# Designing an antibody Fv against an AIG2-like domain

The target was a gamma-glutamylcyclotransferase AIG2-like domain-containing protein from Actinomycetota.

Target sequence: MEKPPVFVYGTLKQGEKLFHHISHTVKEILPAYIEGTLYDTPFGYPLLVCGNAEDSPRITGTLLIPLDDLYDEMVRIIDVIEGEAGFSKELKEVTLESGSRLGAIVHCYHEPPPYAQPFYGTEWP

Starting Fv, with each chain numbered sequentially: VH: QVQLKQSGPGLVQPSQSLSITCTVSGFSATKYHDHWVRQSPGKGLEWLGVITKDGSTLYNTPFTSRLSINKDNSKSQVFFKMNSLQSNDTAIYYCARLEHLGGELSIYWGQGTLVTVSA VL: DILLTQSPVILSVSPGERVSFSCRASQSVRAQLHWYQQRTNGSPRLLIKYANQLDSGIPSRFSGSGSGTDFTLSINSVESEDIADYYCQQVFDYPKTFGAGTKLELK

Predicted structure:
């Protein structure tokens, strides 16, 4: 996939505190699901540990589809925000409500950091 | 341990460009960003922008038209360029590296570069 | 932009005294606030991260508290090496912003 969209599950979702940094770049927002384990943090944002389709819960988020000429701007801003919090940028498959699967950029951890707290749900907050 | 060494000119003529190179040594983290901050008597500490390991940038809004941050990972160098300097751009300019290692945040600062914009 | 207001502008204390530095944010920054020390002619030095976490190598006489909009840095027994300017920084949103600083001086 040449220009994968971005899957967001926390503070970059529409209506959450950091969305305003990227809202001008968004063409479309689709409900979507990713396999992984969701944690809370004491910092006011969630943390996804990326998982495998067979073994991991299904986490609810949204897929951000950029405007054609603003793809690089959306990805750049998200990379800065997520990278500062220590997230790794990954390409993972997500599932749309239609059941279709596609590759998306996801910012996640490979293992929970020491400050990660249990989150007993599939959609943050 | 991690050291940031800054170079660049101290005296700049009005309307000219400022260039500072930040060279990083002694680091071992794979997740890091490089920030630029300046300090002046009039505005204190002022965040200017950031560049990720992969080269993505975000600039503070007043500077977007005249600030460029670039890097060369093979030389562990970050390049700061600001155009069209005025007297109120006189400040100490700092680079700072934020690293994440094992979930632990570390922040390392360069020694600063005093930039004076003459009349 | 999130405004950080530090008070007082200057703190004058005797060695061995307890001192507290105040930082107030114009909106909640939750726990995403750092404290820095800057000695004369020095670069900023991280003291406290995320409101209350002591950075590695920082003496235990330093501590931080608060969340939301009101934050405090404390030194429980001031030493002469603590003469410096102290700054808070919010990292909750972009642009990152700093307070104007509090100068610590000895009587």
């Amino acid at each position: 996939m040449e220009k994968p969209p971005v899957f967001v599950y926390g503070t970059l979702k529409q209506g959450e505190k950091l969305f305003h940094h990227i809202s001008h770049t968004v063409k479309e927002i689709l409900p979507a699901y990713i396999e992984g384990t969701l944690y809370d943090t004491p910092f006011g944002y969630p943390l996804l540990v990326c998982g495998n389709a067979e073994d991991s819960p299904r986490i609810t988020g949204t897929l951000l589809i950029p405007l054609d000429d603003l793809y690089d701007e959306m990805v750049r801003i998200i990379d800065v925000i997520e990278g500062e919090a220590g997230f790794s940028k990954e390409l993972k498959e997500v599932t749309l409500e239609s059941g279709s699967r596609l590759g998306a950029i996801v910012h996640c951890y490979h293992e929970p950091p020491p400050y990660a707290q249990p989150f007993y749900g599939t959609e943050w907050p | 341990q991690v050291q940031l060494k800054q170079s660049g000119p101290g005296l700049v003529q009005p309307s000219q460009s400022l260039s500072i190179t930040c060279t990083v040594s002694g680091f071992s983290a794979t997740k890091y960003h490089d920030h630029w901050v300046r300090q002046s008597p009039g505005k204190g500490l002022e965040w200017l922008g950031v560049i990720t390991k992969d080269g993505s940038t975000l600039y503070n809004t007043p500077f977007t038209s005249r600030l460029s941050i670039n890097k060369d990972n093979s030389k562990s160098q970050v390049f700061f360029k600001m155009n069209s300097l005025q007297s109120n751009d006189t400040a100490i300019y700092y680079c700072a590296r934020l690293e994440h290692l094992g979930g632990e945040l570390s922040i390392y600062w360069g020694q600063g570069t005093l930039v004076t914009v003459s009349a | 932009d999130i405004l950080l207001t530090q008070s007082p502008v200057i703190l004058s204390v005797s060695p061995g005294e307890r001192v507290s530095f105040s930082c107030r944010a114009s909106q909640s920054v939750r726990a995403q606030l750092h404290w820095y020390q800057q000695r004369t002619n020095g670069s900023p030095r991280l003291l406290i991260k995320y409101a209350n976490q002591l950075d590695s190598g920082i003496p235990s006489r330093f501590s931080g508290s608060g969340s939301g909009t009101d934050f405090t840095l404390s030194i429980n027994s001031v030493e002469s090496e603590d003469i410096a300017d102290y700054y808070c920084q919010q990292v909750f949103d972009y642009p990152k912003t700093f307070g104007a600083g509090t100068k610590l001086e000895l009587k």

All structures and binding outcomes here were computed, not measured.

## CDR-H2 and CDR-L1

Round 1 combined H:T52D, H:S56N, H:G102R and L:A31G (H: marks the heavy chain and L: the light; target residues have no prefix). Per the model, the set probably raised affinity, and it became the current lead. H:Asp52 loosened threonine's contact with Val80, H:Asn56 still lay against Arg76, and the other two only grazed the target. New hydrogen bonds elsewhere, to Ser88, Lys17 and Gly44, may have helped, but no single edit could be credited.

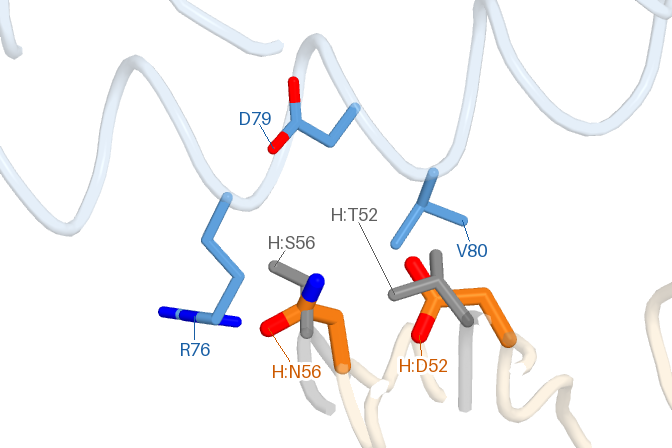
H:S56N and H:T52D near Arg76, Asp79 and Val80, with old side chains gray, new ones orange and target residues blue. Throughout, dashed lines are the polar contacts of just the one model drawn; the discussion ignores those that don't recur across predictions.

Round 2 tested L:R30Y, which greatly helped predicted binding and was kept. Arginine had contacted Gly44 and hydrogen-bonded to its backbone. Tyrosine lay against both Phe43 and Gly44, while L:Gly31 gained a backbone hydrogen bond to Pro42. A flat ring probably suited this largely nonpolar loop better than a flexible, charged chain.

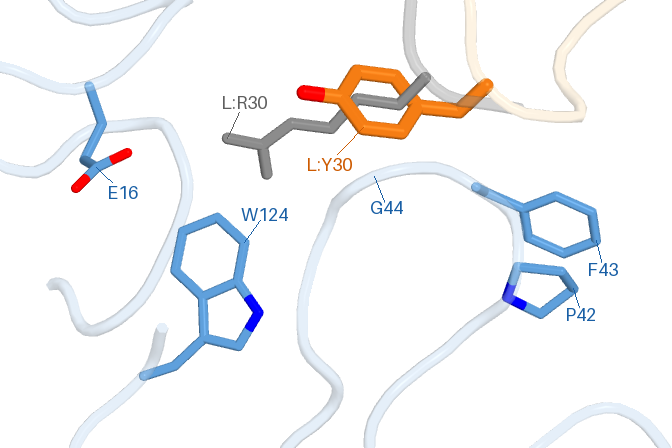
L:R30Y beside Pro42, Phe43 and Gly44.

With H:D52N, L:Y30W, L:F92Y and L:D93E in round 3, computed binding came out weaker than for the current lead. H:Asn52 met Val80, L:Trp30 extended to Pro42, and L:Tyr92 stayed on Lys17. L:Glu93 shifted to Lys17, giving up aspartate's contact with Leu18 and hydrogen bond to His21, a plausible cost.

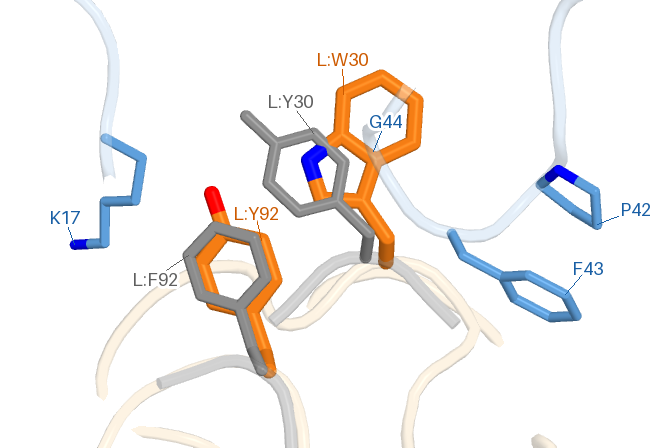
L:Y30W and L:F92Y among Lys17, Pro42, Phe43 and Gly44.

## Around Glu84 and His21

In round 4, H:H33Y with L:D93E strongly disfavored binding in the model. H:Tyr33 preserved histidine's contacts with Gly83 and Glu84, but the salt bridge from L:Lys96 to Glu84 disappeared, perhaps disturbed by the larger ring. L:Glu93 again lost the His21 bond.

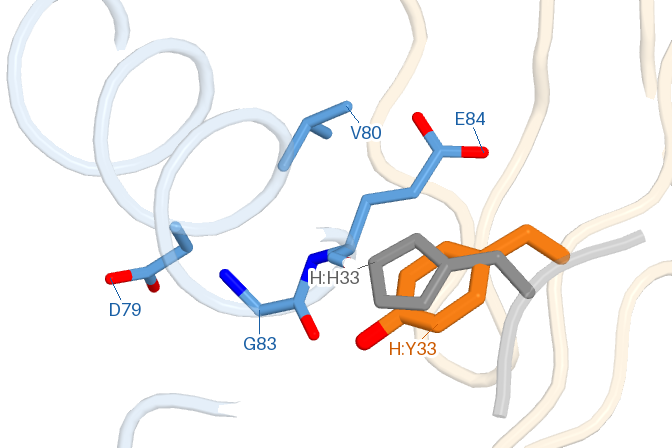
H:H33Y beside Val80, Gly83 and Glu84.

Round 5 paired L:Y30R with L:D93E, and the predicted consequence was a large loss. Arginine left Phe43, and the backbone bond to Pro42 vanished. Glutamate only brushed Lys17, Leu18 and His20, suggesting that its extra methylene put the carboxylate out of register with His21.

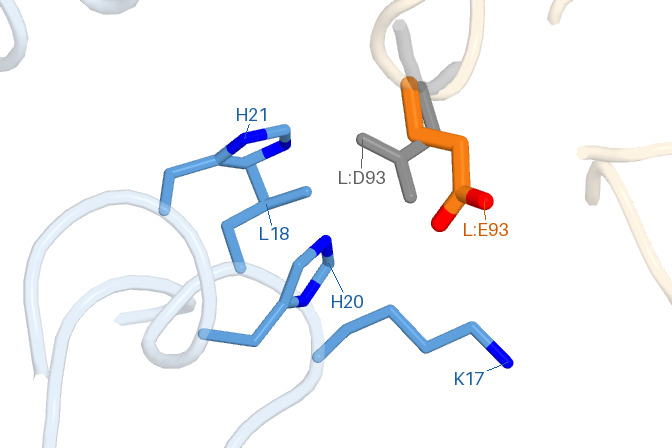
L:D93E near Lys17, Leu18, His20 and His21.

## The Phe43 loop and CDR-H3

Carrying H:H100V and L:G31V, the round 6 binder was expected to bind more readily, and it became the current lead. H:Val100 made no lasting contact, whereas histidine had touched Gly86 and bonded to the Glu84 backbone. L:Val31 traded glycine's backbone bond for packing against Pro42 and Phe43. That nonpolar contact was the likelier benefit, though the edits were not separated.

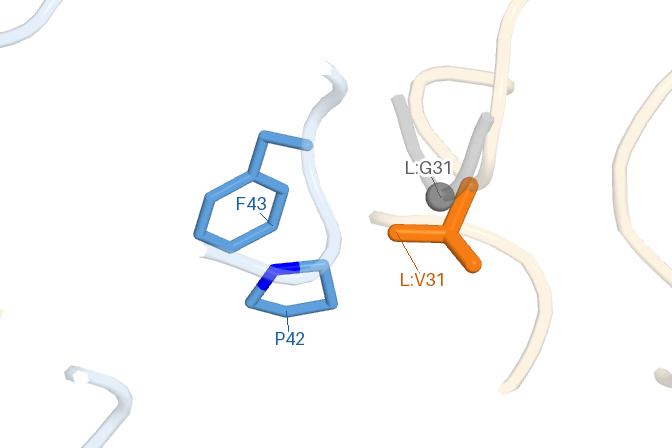
L:G31V beside Pro42 and Phe43.

Round 7 restored four starting residues through H:N56S, H:V100H, L:Y30R and L:V31A. Per the model, affinity probably fell sharply. H:Ser56 stayed on Arg76 and H:His100 regained its Glu84 bond, but L:Arg30 and L:Ala31 both let go of Phe43. The recovered bond apparently could not offset that lost packing.

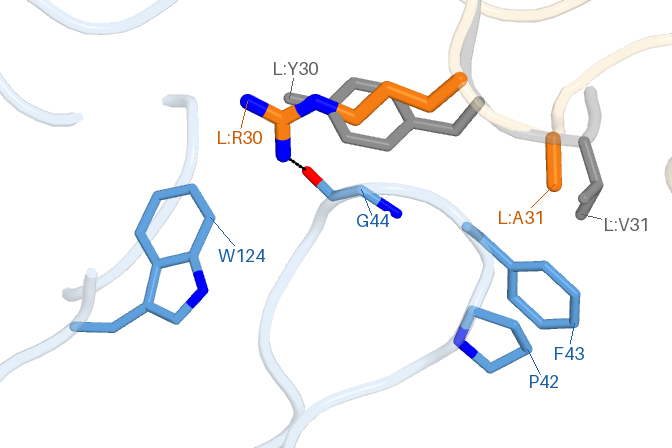
L:Y30R and L:V31A facing Pro42, Phe43 and Gly44.

## CDR-L3 and CDR-H2

Round 8 evaluated H:D52W, L:Q32E, L:D93E and L:Y94L, which badly hurt predicted binding. No reliable pose emerged, so only the old contacts offered clues. L:Gln32 had bonded to the Phe43 backbone, L:Asp93 to His20 and His21, and L:Tyr94 to Glu84, a bond leucine cannot make. Tryptophan also added bulk near Asp79 and Val80.

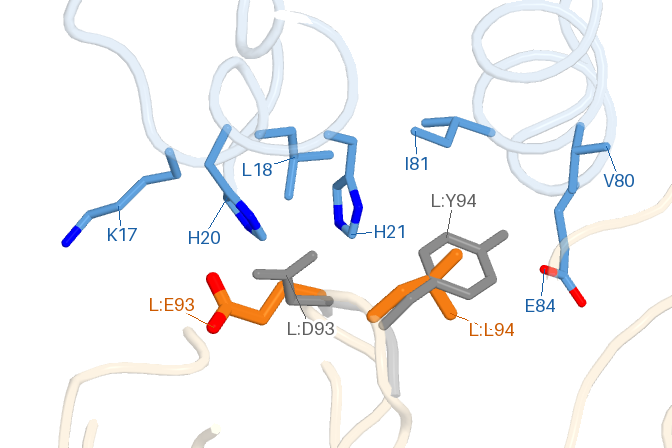
L:Y94L and L:D93E overlaid on the current lead's pose, near His20, His21, Ile81 and Glu84.

With H:L58N and H:L98W in round 9, computed binding came out far weaker, again without a dependable pose. Asparagine replaced a nonpolar partner for Ile77, while tryptophan may have crowded Glu84, which H:Leu98 had only skimmed. Either could have been responsible.

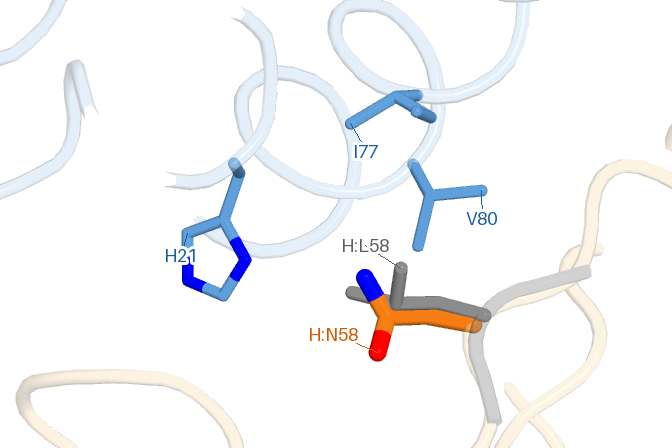
H:L58N overlaid on the current lead's pose, near His21, Ile77 and Val80.

In round 10, H:D52N had a roughly neutral influence on modelled binding and was not kept. Both side chains merely grazed Asp79 and Val80, so the charge here seemed unimportant.

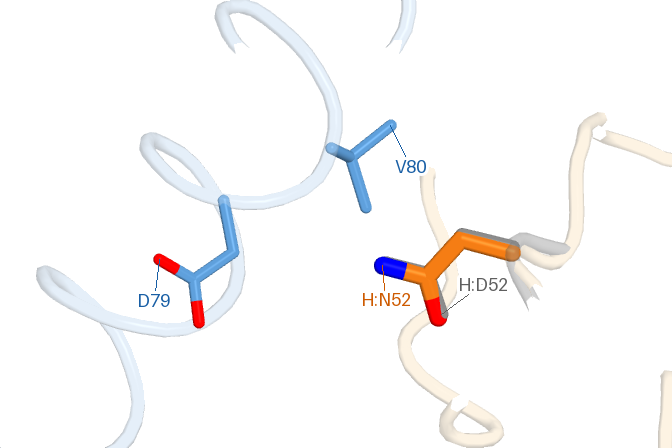
H:D52N near Asp79 and Val80.

Round 11 introduced L:V31I and L:F92L, with no clear predicted difference, so the current lead stood. Isoleucine covered Pro42 and Phe43 as valine had. L:Leu92 retained Lys17 but lost Gly44, suggesting that an aromatic ring was not essential there.

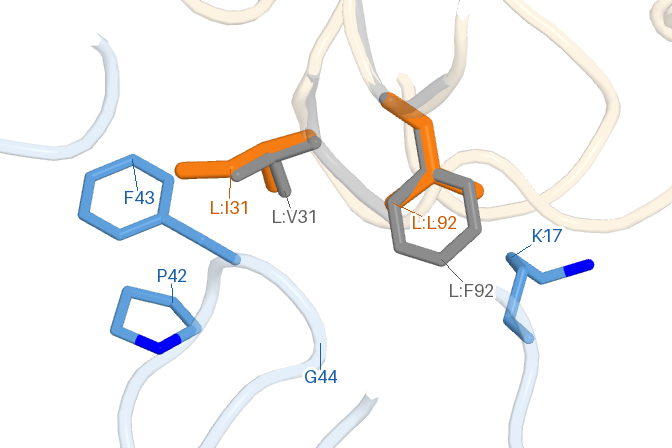
L:F92L and L:V31I among Lys17, Pro42, Phe43 and Gly44.

Given H:N56S and H:L58I in round 12, the binder was expected to bind about as before, and neither edit was retained. Serine still met Arg76, while H:Ile58 exchanged Ile77 for Val80 and Ile81. This helix face seemed to accept either branched hydrophobic residue.

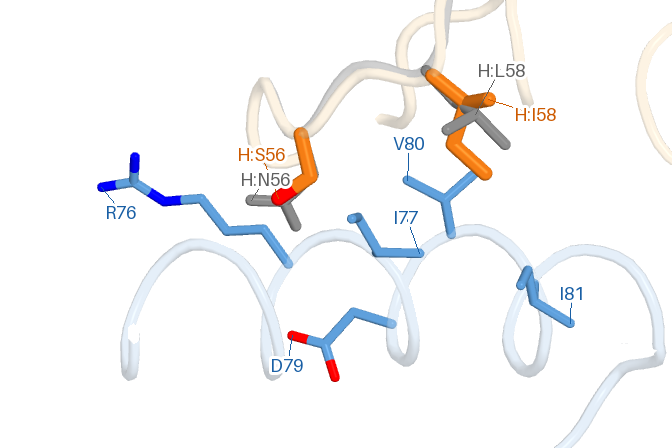
H:L58I and H:N56S along Arg76, Ile77, Val80 and Ile81.

## Partners of Phe43, Glu84 and Lys17

Round 13 combined L:Y30R, L:Y50F, L:Y94D and L:K96R. Per the model, they probably lowered affinity greatly, and the pose was too uncertain to read. L:Tyr30 and L:Tyr50 had both contacted Phe43, while L:Tyr94 and L:Lys96 had bonded to Glu84. Aspartate could have repelled that glutamate, compounding the loss of the L:Tyr30 ring.

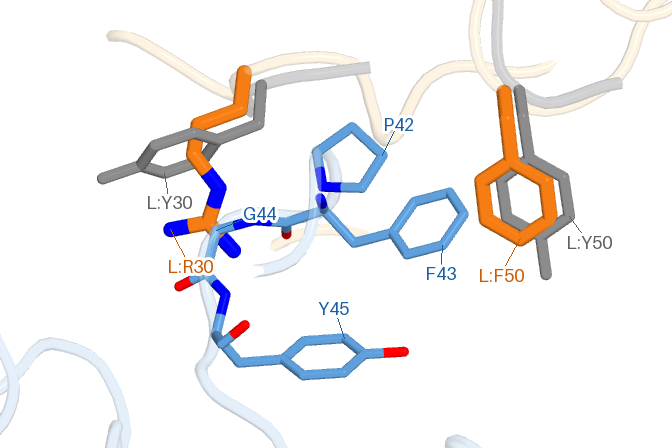
L:Y30R and L:Y50F overlaid on the current lead's pose, near Pro42, Phe43, Gly44 and Tyr45.

Round 14 evaluated H:H33N, H:H35N, H:N56Q and L:Q27E, which neither clearly helped nor hurt predicted binding and were dropped. H:Asn33 hydrogen-bonded to Glu84 but lost histidine's packing, and H:Asn35 no longer reached Glu84. H:Gln56 remained on Arg76. A new salt bridge from L:Glu27 to Lys17 may have balanced the losses.

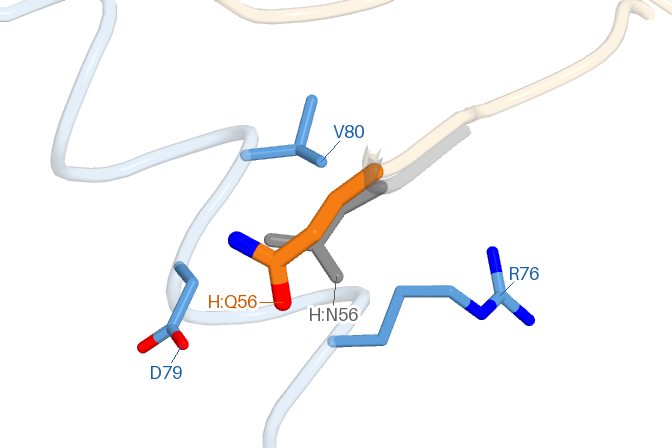
H:N56Q near Arg76, Asp79 and Val80.

With H:H33V, H:L101H, L:Y30R and L:K96R in round 15, computed binding came out weaker than for the current lead. L:Arg96 preserved the Glu84 salt bridge, and H:His101, like leucine, made no stable contact. The likelier costs were H:Val33, which lost the bond to the Glu84 backbone, and L:Arg30, which again abandoned Phe43.

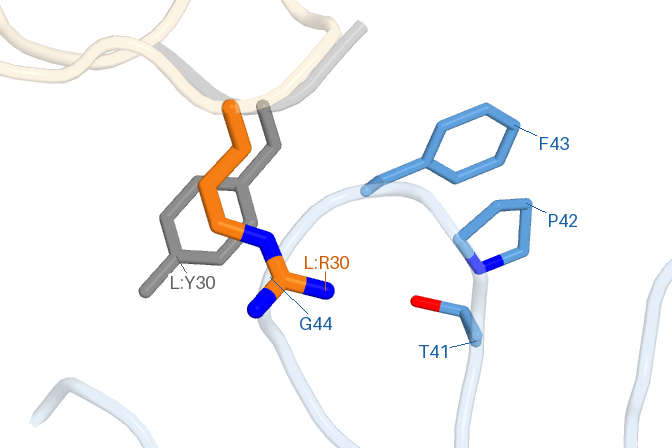
L:Y30R beside Pro42, Phe43 and Gly44.

In round 16, L:F92W disfavored modelled binding and was discarded. Tryptophan touched Lys17 and Gly44 just as phenylalanine had, so its contacts did not explain the decline. Its bulk may have shifted the pose, since H:Leu58 lost Ile77, although round 10 had tolerated that same loss.

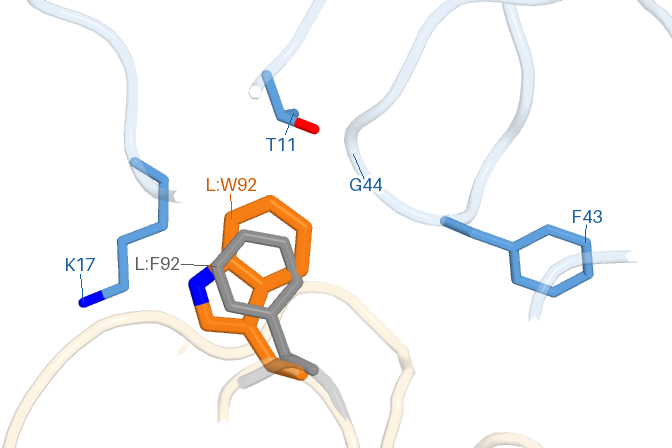
L:F92W among Thr11, Lys17, Phe43 and Gly44.

## The whole interface

The best design came from round 6 and carried H:T52D, H:S56N, H:H100V, H:G102R, L:R30Y and L:A31V. It had a confidently modelled interface and far stronger predicted binding than the start.

Final Fv: VH: QVQLKQSGPGLVQPSQSLSITCTVSGFSATKYHDHWVRQSPGKGLEWLGVIDKDGNTLYNTPFTSRLSINKDNSKSQVFFKMNSLQSNDTAIYYCARLEVLRGELSIYWGQGTLVTVSA VL: DILLTQSPVILSVSPGERVSFSCRASQSVYVQLHWYQQRTNGSPRLLIKYANQLDSGIPSRFSGSGSGTDFTLSINSVESEDIADYYCQQVFDYPKTFGAGTKLELK

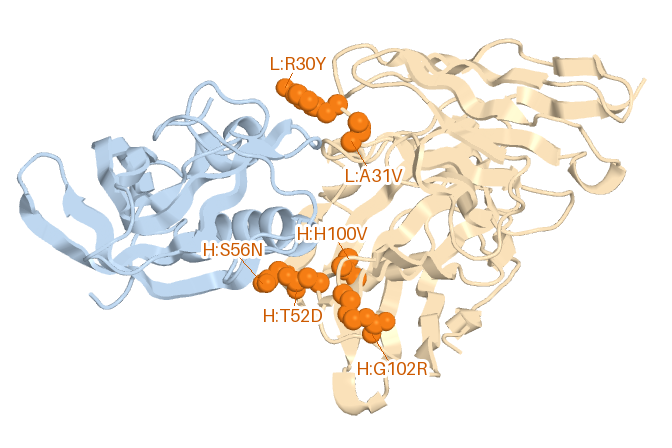
The final complex, with the target pale blue, the binder pale orange and side chains differing from the start as orange spheres.

The predictions favored nonpolar cover for Pro42, Phe43 and Gly44. Tyrosine at L:30 was the best-supported choice, alongside valine or isoleucine at L:31, with L:Gln32 and L:Tyr50 completing the patch.

Around Glu84, they favored a positive charge at L:96 and hydrogen-bond donors at L:94 and H:33, supported by H:His35. The target's His20 and His21 appeared to suit the short aspartate at L:93. Every variant with glutamate there fared worse, though that edit was never tested alone.

Leucine or isoleucine at H:58 suited the hydrophobic helix face, phenylalanine or leucine served at L:92, and H:52 and H:56 tolerated modest polar substitutions. The predictions argued most directly against arginine at L:30 and tryptophan at L:92. More tentatively, they disfavored bulky rings at H:33, H:52 and H:98, and removing the partners of Glu84 in CDR-L3.